# Design review: an antibody Fv against a UPF0033 domain-containing protein

Target, a UPF0033 domain-containing protein from Methanomicrobiales: MHADRYVDCKGSFCQAPMFMLKDGMDPLERGSILKVDVDAEATKEDVKVWAKRMGHEVVETEKASGVTTFYIRKAGT

Starting Fv: VH: QVQLQQSGAELVRPGTSVKISCKASGYDFKRYYIGWVKQRPGHGLEWIGDIYPDFDFTNYNEKFKGKATLTADTSSSTAYMQLSSLTSEDSAVYFCATGYHHFDYWGQGTTLTVSS VL: DIQMTQSSSSFSVSLGDRTTITCKASEDIRNRLAWFQQKPGNAPRLLISGASTLQTGVPSRFSGSGSGKDYTLSITSLQTEDVATYYCQQTVSRPLTFGGGTKLEIK

Modelled complex:
Amino acid sequence: MHADRYVDCKGSFCQAPMFMLKDGMDPLERGSILKVDVDAEATKEDVKVWAKRMGHEVVETEKASGVTTFYIRKAGT
Amino acid sequence: QVQLQQSGAELVRPGTSVKISCKASGYDFKRYYIGWVKQRPGHGLEWIGDIYPDFDFTNYNEKFKGKATLTADTSSSTAYMQLSSLTSEDSAVYFCATGYHHFDYWGQGTTLTVSS
Amino acid sequence: DIQMTQSSSSFSVSLGDRTTITCKASEDIRNRLAWFQQKPGNAPRLLISGASTLQTGVPSRFSGSGSGKDYTLSITSLQTEDVATYYCQQTVSRPLTFGGGTKLEIK
């Protein structure tokens, strides 16, 4: 799937993933896609909560080799 | 300097509730998780749960669901833990902690004694 | 839940000696491991994050190593101020579980 920006949240549990997600999404235009890789269950939970709370849409999720990849569309409003 | 100041020791009766506060200063309170940890003599450290104040997003150890309720007030930079239906098993020292690595900075601890 | 096991509950060690404290996870935690030092009456103090990253202000005689499920805290040239209980903690999956602790004493 196409993505406009990538955030590597593998191994990043202690770095407060919420800040990394906000930093990745802020420069994007509405409707753009942020790709996020995670490999910890706690971080997967944070990504899902963050997307829902910000009103963004997880449009695709992929899993391979212990890594979960989220594709998140930036909300228009 | 980052500081977490917890409320004072509590002596309470079984079946009641208590609310422990953790007032933060010296950093951006809403941008970091506040974690809570229980320590009983001889039982080591138990992770109770955490809260992300900006979203009021909480996570609980299943063992403490129904026992502990975590809240935060961003206007006063204060996190709270309420413990309900108290028993002698709840007698412990309780810590709050925060920071970039979740547990970089700790409160001084709050001793709770549940006594009939 | 990920279980964290510290196989020794206490050690007696001579001043100046090298000592190691072990921590075993029930599953691969990919180096998301912290070590804490706690002295009686005090809150725990973060020593090491990410299995091997020494925190600011922690003496260089402390080091962390390991991978997968098996992790080690090492203290070279043990000092009197190192008498404490040491806890490991995994930070990969909630609940963020601690090991049972290892008390270090001087012979």
């Amino acid at each position: 799937m196409h993505a406009d920006r990538y955030v590597d949240c593998k191994g990043s549990f202690c770095q407060a993933p919420m800040f990394m997600l906000k930093d990745g999404m802020d420069p994007l235009e509405r409707g753009s896609i942020l790709k996020v890789d995670v490999d910890a269950e706690a971080t997967k939970e944070d990504v899902k909560v963050w997307a829902k709370r910000m009103g963004h849409e997880v449009v695709e999720t992929e899993k391979a080799s212990g890594v979960t990849t989220f594709y998140i569309r930036k909300a228009g409003t | 300097q980052v500081q977490l100041q917890q409320s004072g020791a509590e002596l309470v009766r079984p079946g009641t509730s208590v609310k422990i506060s953790c007032k933060a200063s010296g950093y951006d309170f809403k941008r970091y998780y506040i974690g809570w940890v229980k320590q009983r003599p001889g039982h080591g450290l138990e992770w109770i749960g955490d809260i992300y104040p900006d979203f009021d997003f909480t996570n609980y150890n299943e063992k403490f669901k129904g026992k502990a309720t975590l809240t935060a007030d961003t206007s006063s930079s204060t996190a709270y833990m309420q413990l309900s239906s108290l028993t002698s098993e709840d007698s412990a020292v309780y810590f709050c902690a925060t920071g970039y690595h979740h547990f970089d900075y700790w409160g001084q601890g709050t001793t709770l004694t549940v006594s009939s | 839940d990920i279980q964290m096991t510290q196989s020794s509950s206490s050690f007696s060690v001579s001043l100046g000696d090298r000592t190691t404290i072990t921590c075993k996870a029930s599953e691969d935690i990919r180096n998301r491991l912290a070590w804490f030092q706690q002295k009686p009456g005090n809150a725990p103090r973060l020593l090491i994050s990410g299995a091997s990253t020494l925190q600011t202000g922690v003496p260089s005689r402390f080091s962390g190593s390991g991978s997968g499920k098996d992790y080690t805290l090492s203290i070279t040239s043990l000092q009197t101020e190192d008498v404490a209980t040491y806890y490991c903690q995994q930070t990969v999956s909630r609940p963020l579980t601690f090991g049972g602790g290892t008390k270090l004493e001087i012979k």

The site combines a helical face, carrying Met18, Lys22, Asp46, Val49, Trp50, Arg53 and Met54, with loops around Gly11, Gln15 and Asp39. Binder residues are marked VH or VL, and unmarked residues belong to the target. Numbering is sequential along each chain, not an antibody scheme.

All structures and binding effects here are computed from a model's assessment of the interface, and none is measured. Each variant is built on, and compared with, the incumbent, the best design so far.

## CDR-H2 beside Asp46

The first variant changes VH Phe57 to Tyr. The phenylalanine rests against Met18 and Val49. Relative to the starting design, the edit is likely beneficial for binding, and it is carried forward. Tyrosine keeps both contacts and adds a hydrogen bond to Asp46, although VH Tyr100 loses its packing with Gln15. A hydroxyl probably suits this boundary between nonpolar surface and a carboxylate.

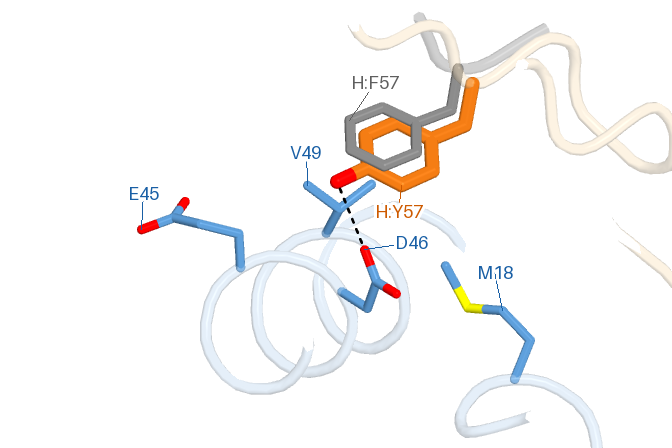
VH Phe57 to Tyr beside Met18, Asp46 and Val49, with the old side chain gray, the new one orange and target residues blue. In every panel, a dashed line is a polar contact in that particular model; only those that persist from model to model count as bonds in the text.

VH Tyr57 to Met replaces that ring and its bond to Asp46. In silico, this should lower affinity, so tyrosine stays. Methionine touches Met18, Asp46 and Val49 but makes no hydrogen bond, and VH Phe55 loses contact with Met18. Nonpolar contact alone seems to be second best here.

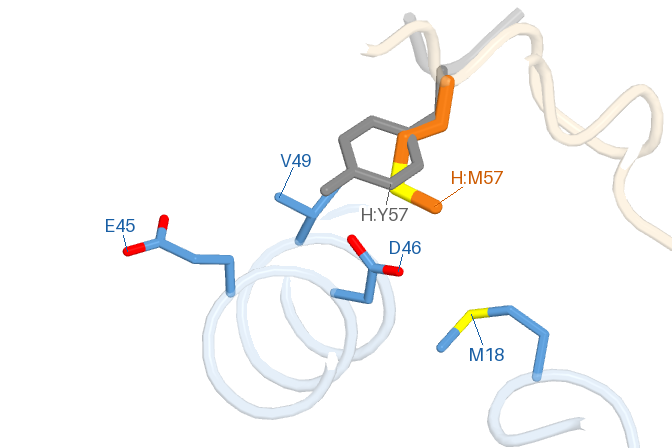
VH Tyr57 to Met, with Met18, Glu45, Asp46 and Val49.

## CDR-L3 and CDR-H3

VL Arg94 to Thr alters a residue that forms a salt bridge with Asp46, lies against Ala42 and hydrogen-bonds to its backbone. The variant's engagement with the target likely fades sharply, and it is dropped. The model finds no reliable pose. Short, neutral threonine cannot replace the salt bridge, which may anchor the Fv.

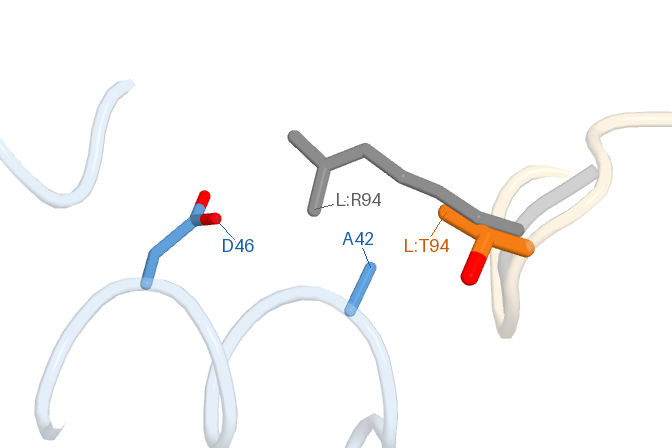
VL Arg94 to Thr near Ala42 and Asp46, with the variant laid onto the earlier design's pose.

The next variant pairs VH His101 to Ser with VL Val92 to Tyr. The histidine contacts Gln15, while the valine contacts Ala40 and makes backbone hydrogen bonds with Glu41 and Ala42. The pair presumably makes the binder superior to the incumbent in predicted binding, and both edits are kept. Serine still meets Gln15, and tyrosine preserves the backbone bonds while extending its packing to Glu41. VH Tyr100 regains Gln15, though three hydrogen bonds to the target backbone disappear elsewhere. Broader packing may help, but neither edit can take the credit alone.

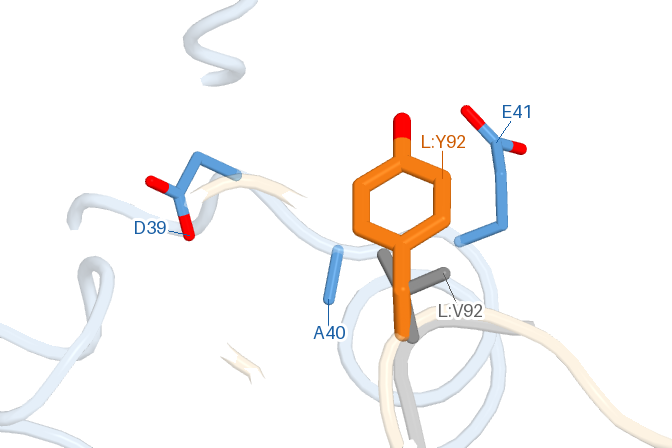
VL Val92 to Tyr, with Asp39, Ala40 and Glu41.

VH His102 to Ala comes with VL Tyr92 to Lys. The histidine only grazes Gln15 and Pro17, and the tyrosine covers Ala40 and Glu41. The edits are predicted to render the binder far less sticky, and neither is kept. Alanine makes no lasting contact, and lysine retains only the backbone bonds, with no salt bridge to the nearby acids. Losing the ring is a plausible cause, though other contacts also rearrange.

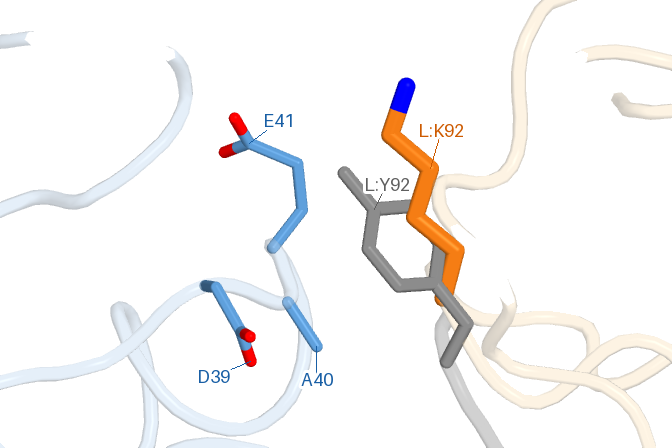
VL Tyr92 to Lys, with Asp39, Ala40 and Glu41.

## The surface around Met18

VH Phe55 to Tyr adds a hydroxyl to a ring nestled among Met18, Trp50, Arg53 and Met54, with a backbone hydrogen bond to Arg53. With this edit present, the binder's hold is expected to loosen, and phenylalanine stays. Tyrosine loses Trp50 and gains no hydrogen bond. Unlike at VH position 57, the hydroxyl apparently has no partner to repay its place in a nonpolar patch.

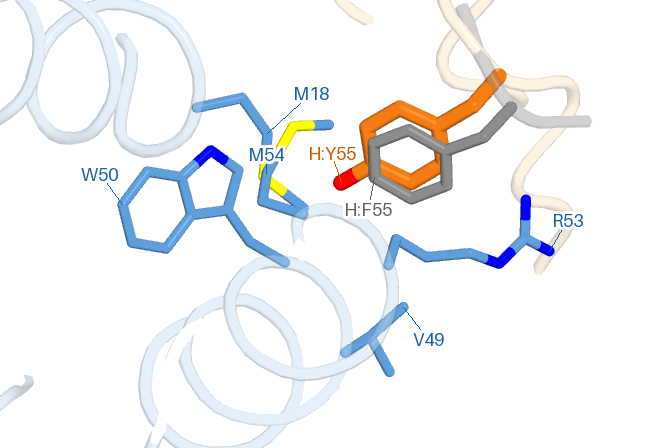
VH Phe55 to Tyr among Met18, Val49, Trp50, Arg53 and Met54.

VH Tyr33 to Lys and VH Tyr52 to Ala replace two rings that lie on Met18, the first also hydrogen-bonding to Asp46. Together they are likely very detrimental to binding, and the incumbent stands. Lysine forms a salt bridge with Asp46, but alanine scarcely reaches Met18 and the pose shifts. The new charge pair seems a poor trade for aromatic cover.

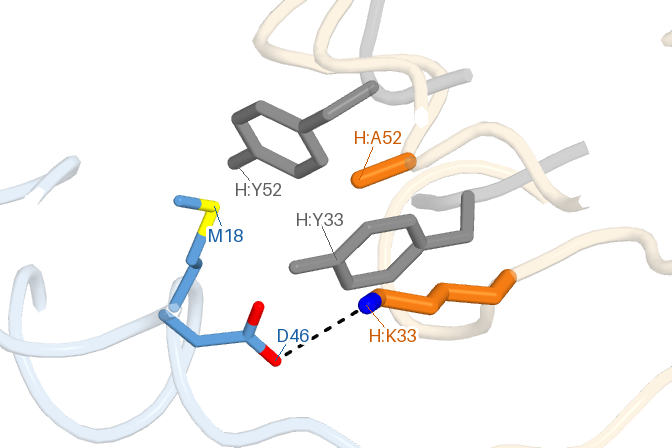
VH Tyr33 to Lys and VH Tyr52 to Ala, with Met18 and Asp46.

Another variant combines VH Tyr33 to Lys with VL Arg30 to Lys. The tyrosine spans Met18 and Asp46, while the arginine contacts Asp39 and Gly66 and forms a salt bridge with Asp39. In silico, the pair should reduce affinity, and it is discarded. VH Lys33 now has no stable contact, and VL Lys30 just brushes Asp39. VH Tyr52 picks up a hydrogen bond to Asp46, apparently too little to compensate. Keeping a charge does not guarantee keeping its salt bridge.

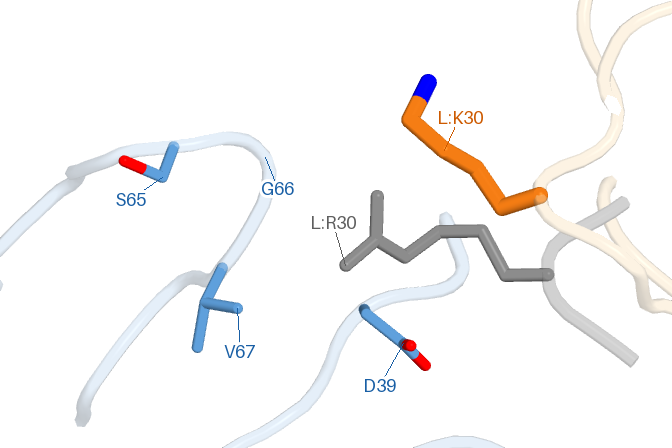
VL Arg30 to Lys, with Asp39, Ser65, Gly66 and Val67.

VH Phe55 to Asp puts an acid where the ring meets Met18, Trp50, Arg53 and Met54. This variant's engagement likely weakens greatly, and it is not adopted. Aspartate keeps the backbone bond and gains a salt bridge with Arg53, but gives up all the ring's packing. Covering the patch appears to matter more than pairing with the charge at its edge.

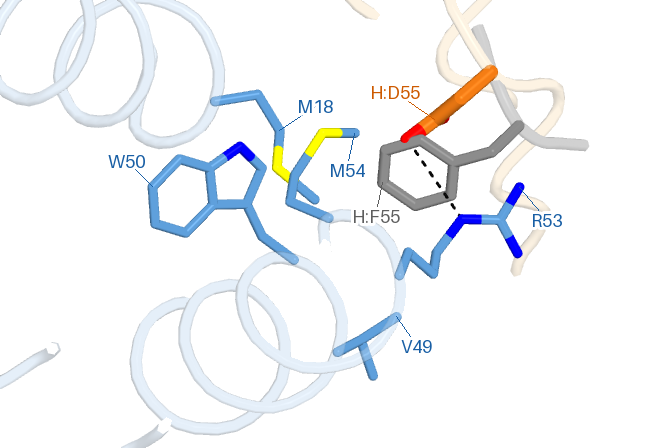
VH Phe55 to Asp among Met18, Val49, Trp50, Arg53 and Met54.

VH Tyr52 to Gly and VH Phe55 to Thr shrink two neighbors of Met18, the latter also touching Trp50, Arg53 and Met54. In predicted binding, the edits make the binder far inferior to the incumbent, which remains. Glycine has no persistent contact, and threonine keeps only the backbone bond to Arg53. The lost nonpolar contact probably explains the result, though each edit's share is unknown.

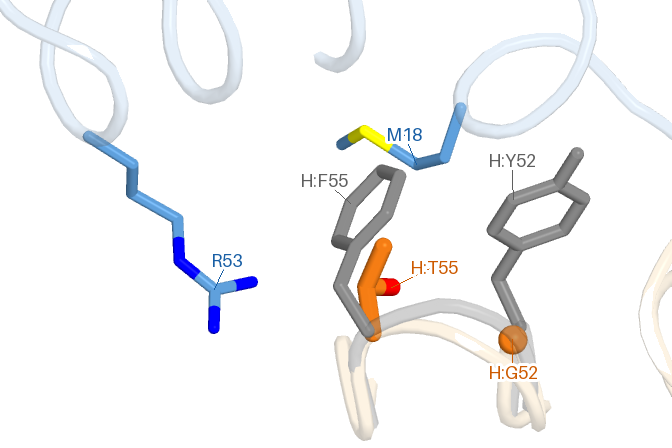
VH Phe55 to Thr and VH Tyr52 to Gly near Met18 and Arg53, with the old binder laid onto the new pose.

## Lys22 and the helical face

VH Arg31 to Glu reverses the charge of a residue that lies against Phe19 and Lys22, close to the lysine's positive charge. The binder is computed to be about as sticky as before, so arginine stays. Glutamate forms a salt bridge with Lys22 but loses the packing, and VH Lys30 now sits near Lys22. These effects may cancel.

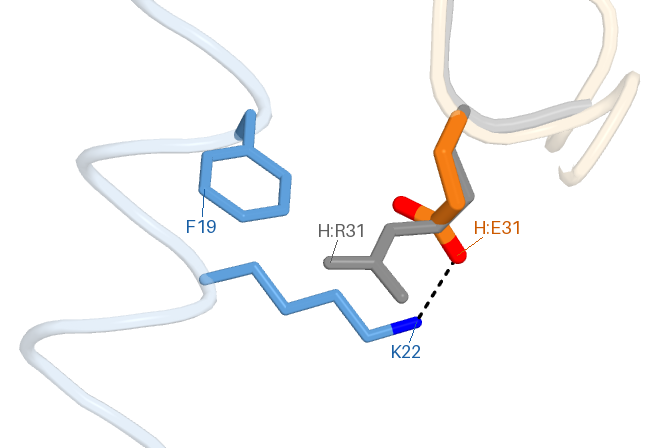
VH Arg31 to Glu, with Phe19 and Lys22.

VH Tyr52 to Phe accompanies VL Arg94 to Gly. The tyrosine touches Met18, and the arginine contacts Ala42 and pairs with Asp46. With both edits present, the hold is predicted to loosen drastically, and both are dropped. No dependable pose emerges. Losing the arginine is the likelier cause, since threonine there has the same effect alone.

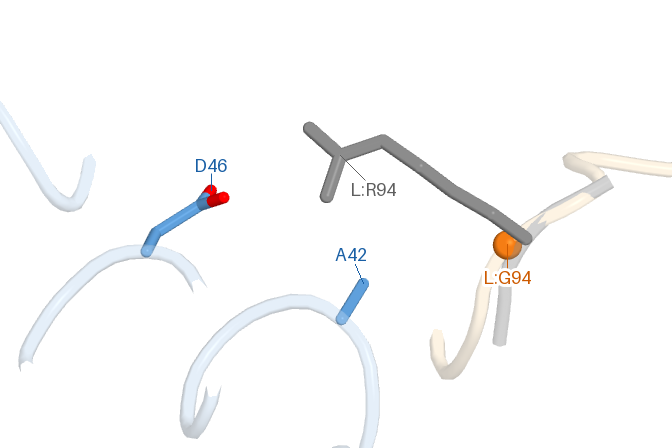
VL Arg94 to Gly near Ala42 and Asp46, with the variant laid onto the earlier design's pose.

VH Phe55 to Tyr returns alongside VH Ser101 to Thr. The phenylalanine occupies the patch around Trp50, and the serine contacts Gln15. The combination is likely highly detrimental to binding and is set aside. Tyrosine loses its packing with both Trp50 and Arg53, while threonine only skims Phe13 and Gln15. The predicted loss exceeds that for the tyrosine alone, suggesting that the branched threonine adds a cost.

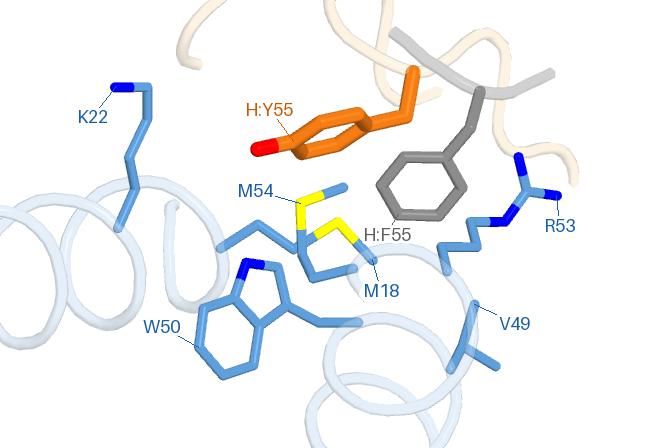
VH Phe55 to Tyr, with Met18, Lys22, Trp50, Arg53 and Met54.

## The loops around Gly11 and Asp39

VL Arg32 to Tyr replaces a residue that forms a salt bridge with Asp39, contacts Gly11 and Ala40, and hydrogen-bonds to the backbones of Cys9 and Gly11. In silico, this should raise affinity, and the variant becomes the incumbent. Tyrosine gives up the salt bridge and the Cys9 bond, but hydrogen-bonds to Asp39 and the Gly11 backbone while lying against Gly11, Asp39 and Ala40. A rigid ring may fit these loops better while still satisfying their polar groups.

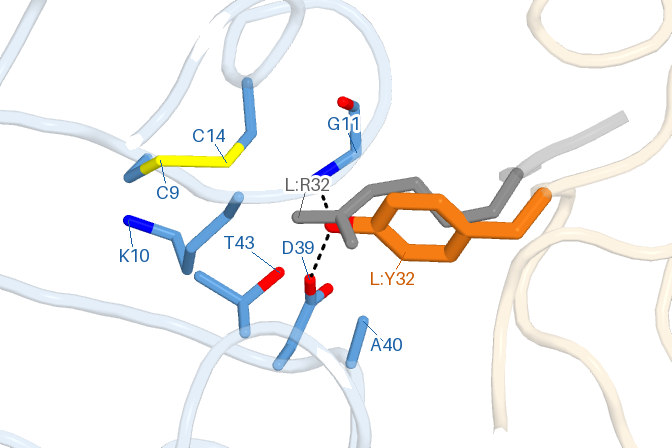
VL Arg32 to Tyr, with Cys9, Gly11, Asp39 and Ala40.

VH Tyr33 to Arg is paired with VL Tyr92 to Arg. The first ring contacts Met18 and Asp46, the second Ala40 and Glu41. The variant's engagement likely falls off steeply, and both tyrosines stay. VH Arg33 hardly reaches Asp46. VL Arg92 keeps Ala40 and the backbone bonds and adds a bond to the Asp39 backbone, but loses packing with Glu41. Neither arginine forms a salt bridge, so little seems to offset the missing rings.

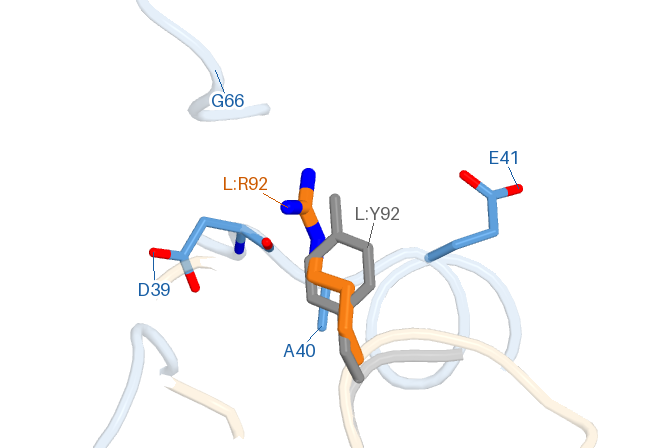
VL Tyr92 to Arg, with Asp39, Ala40, Glu41 and Gly66.

VL Tyr32 to Asp replaces the ring lying across Gly11, Asp39 and Ala40. The edit presumably leaves the binder far inferior in modelled binding, and it is dropped. Aspartate loses the packing and hydrogen bonds and sits near Asp39, where the like charges probably repel.

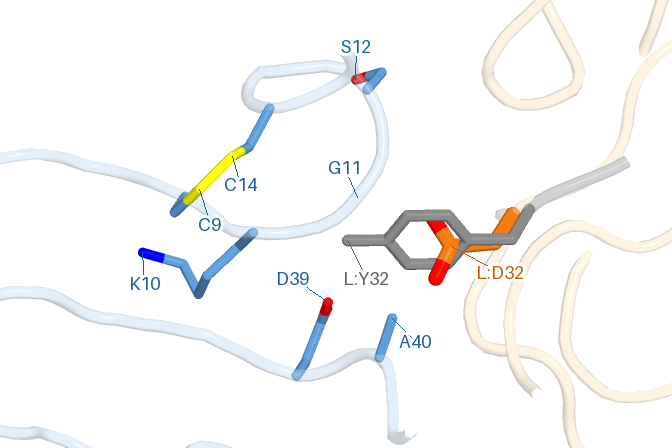
VL Tyr32 to Asp, with Cys9, Gly11, Asp39 and Ala40.

VH Tyr100 to Phe comes with VL Tyr92 to Lys. These tyrosines contact Gln15 and the Ala40–Glu41 pair, respectively. The edits are expected to render the binder much less sticky, and the incumbent stands. Phenylalanine only grazes Gln15 and Ala16, while lysine keeps Ala40 and the backbone bonds but loses packing with Glu41. Every variant with a basic residue at VL position 92 fares poorly, though each carries a second edit.

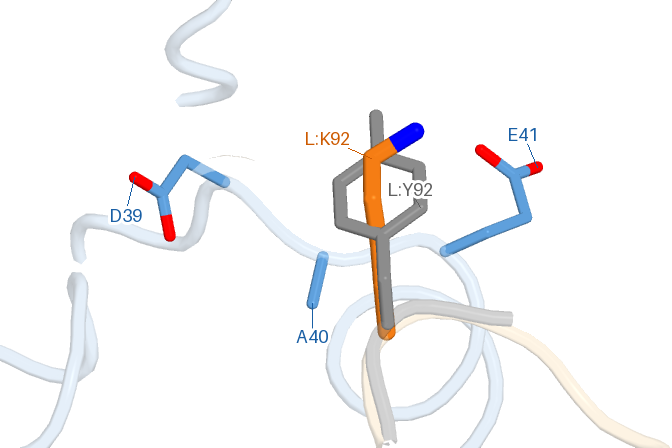
VL Tyr92 to Lys beside Asp39, Ala40 and Glu41.

## What the target wants

The best design carries VH Phe57 to Tyr, VH His101 to Ser, VL Val92 to Tyr and VL Arg32 to Tyr. It is predicted to bind far better than the start, with a confidently modelled interface.

Final Fv: VH: QVQLQQSGAELVRPGTSVKISCKASGYDFKRYYIGWVKQRPGHGLEWIGDIYPDFDYTNYNEKFKGKATLTADTSSSTAYMQLSSLTSEDSAVYFCATGYSHFDYWGQGTTLTVSS VL: DIQMTQSSSSFSVSLGDRTTITCKASEDIRNYLAWFQQKPGNAPRLLISGASTLQTGVPSRFSGSGSGKDYTLSITSLQTEDVATYYCQQTYSRPLTFGGGTKLEIK

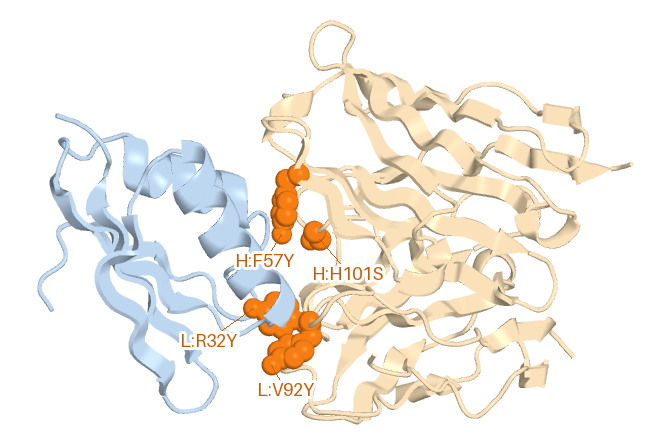
The final complex, with the target pale blue, the binder pale orange and side chains that differ from the start as orange spheres.

The predictions favor aromatic cover over Met18 from VH Tyr33, Tyr52, Phe55 and Tyr57. VH position 55 prefers plain phenylalanine against Trp50, while position 57 prefers tyrosine, whose hydroxyl reaches Asp46. That aspartate also pairs with VL Arg94, the apparent anchor of the pose.

Across the loops, the predictions favor VL Tyr32 against Gly11 and Asp39. They also support keeping VL Arg30 at Asp39, VL Tyr92 over Ala40 and Glu41, and VH Tyr100 and Ser101 near Gln15, although these positions are tested only in pairs. VH position 31 tolerates either charge.

They disfavor shortening VL Arg94, putting an acid beside Asp39, and trading the rings around Met18 for small or charged side chains, even when a new salt bridge results.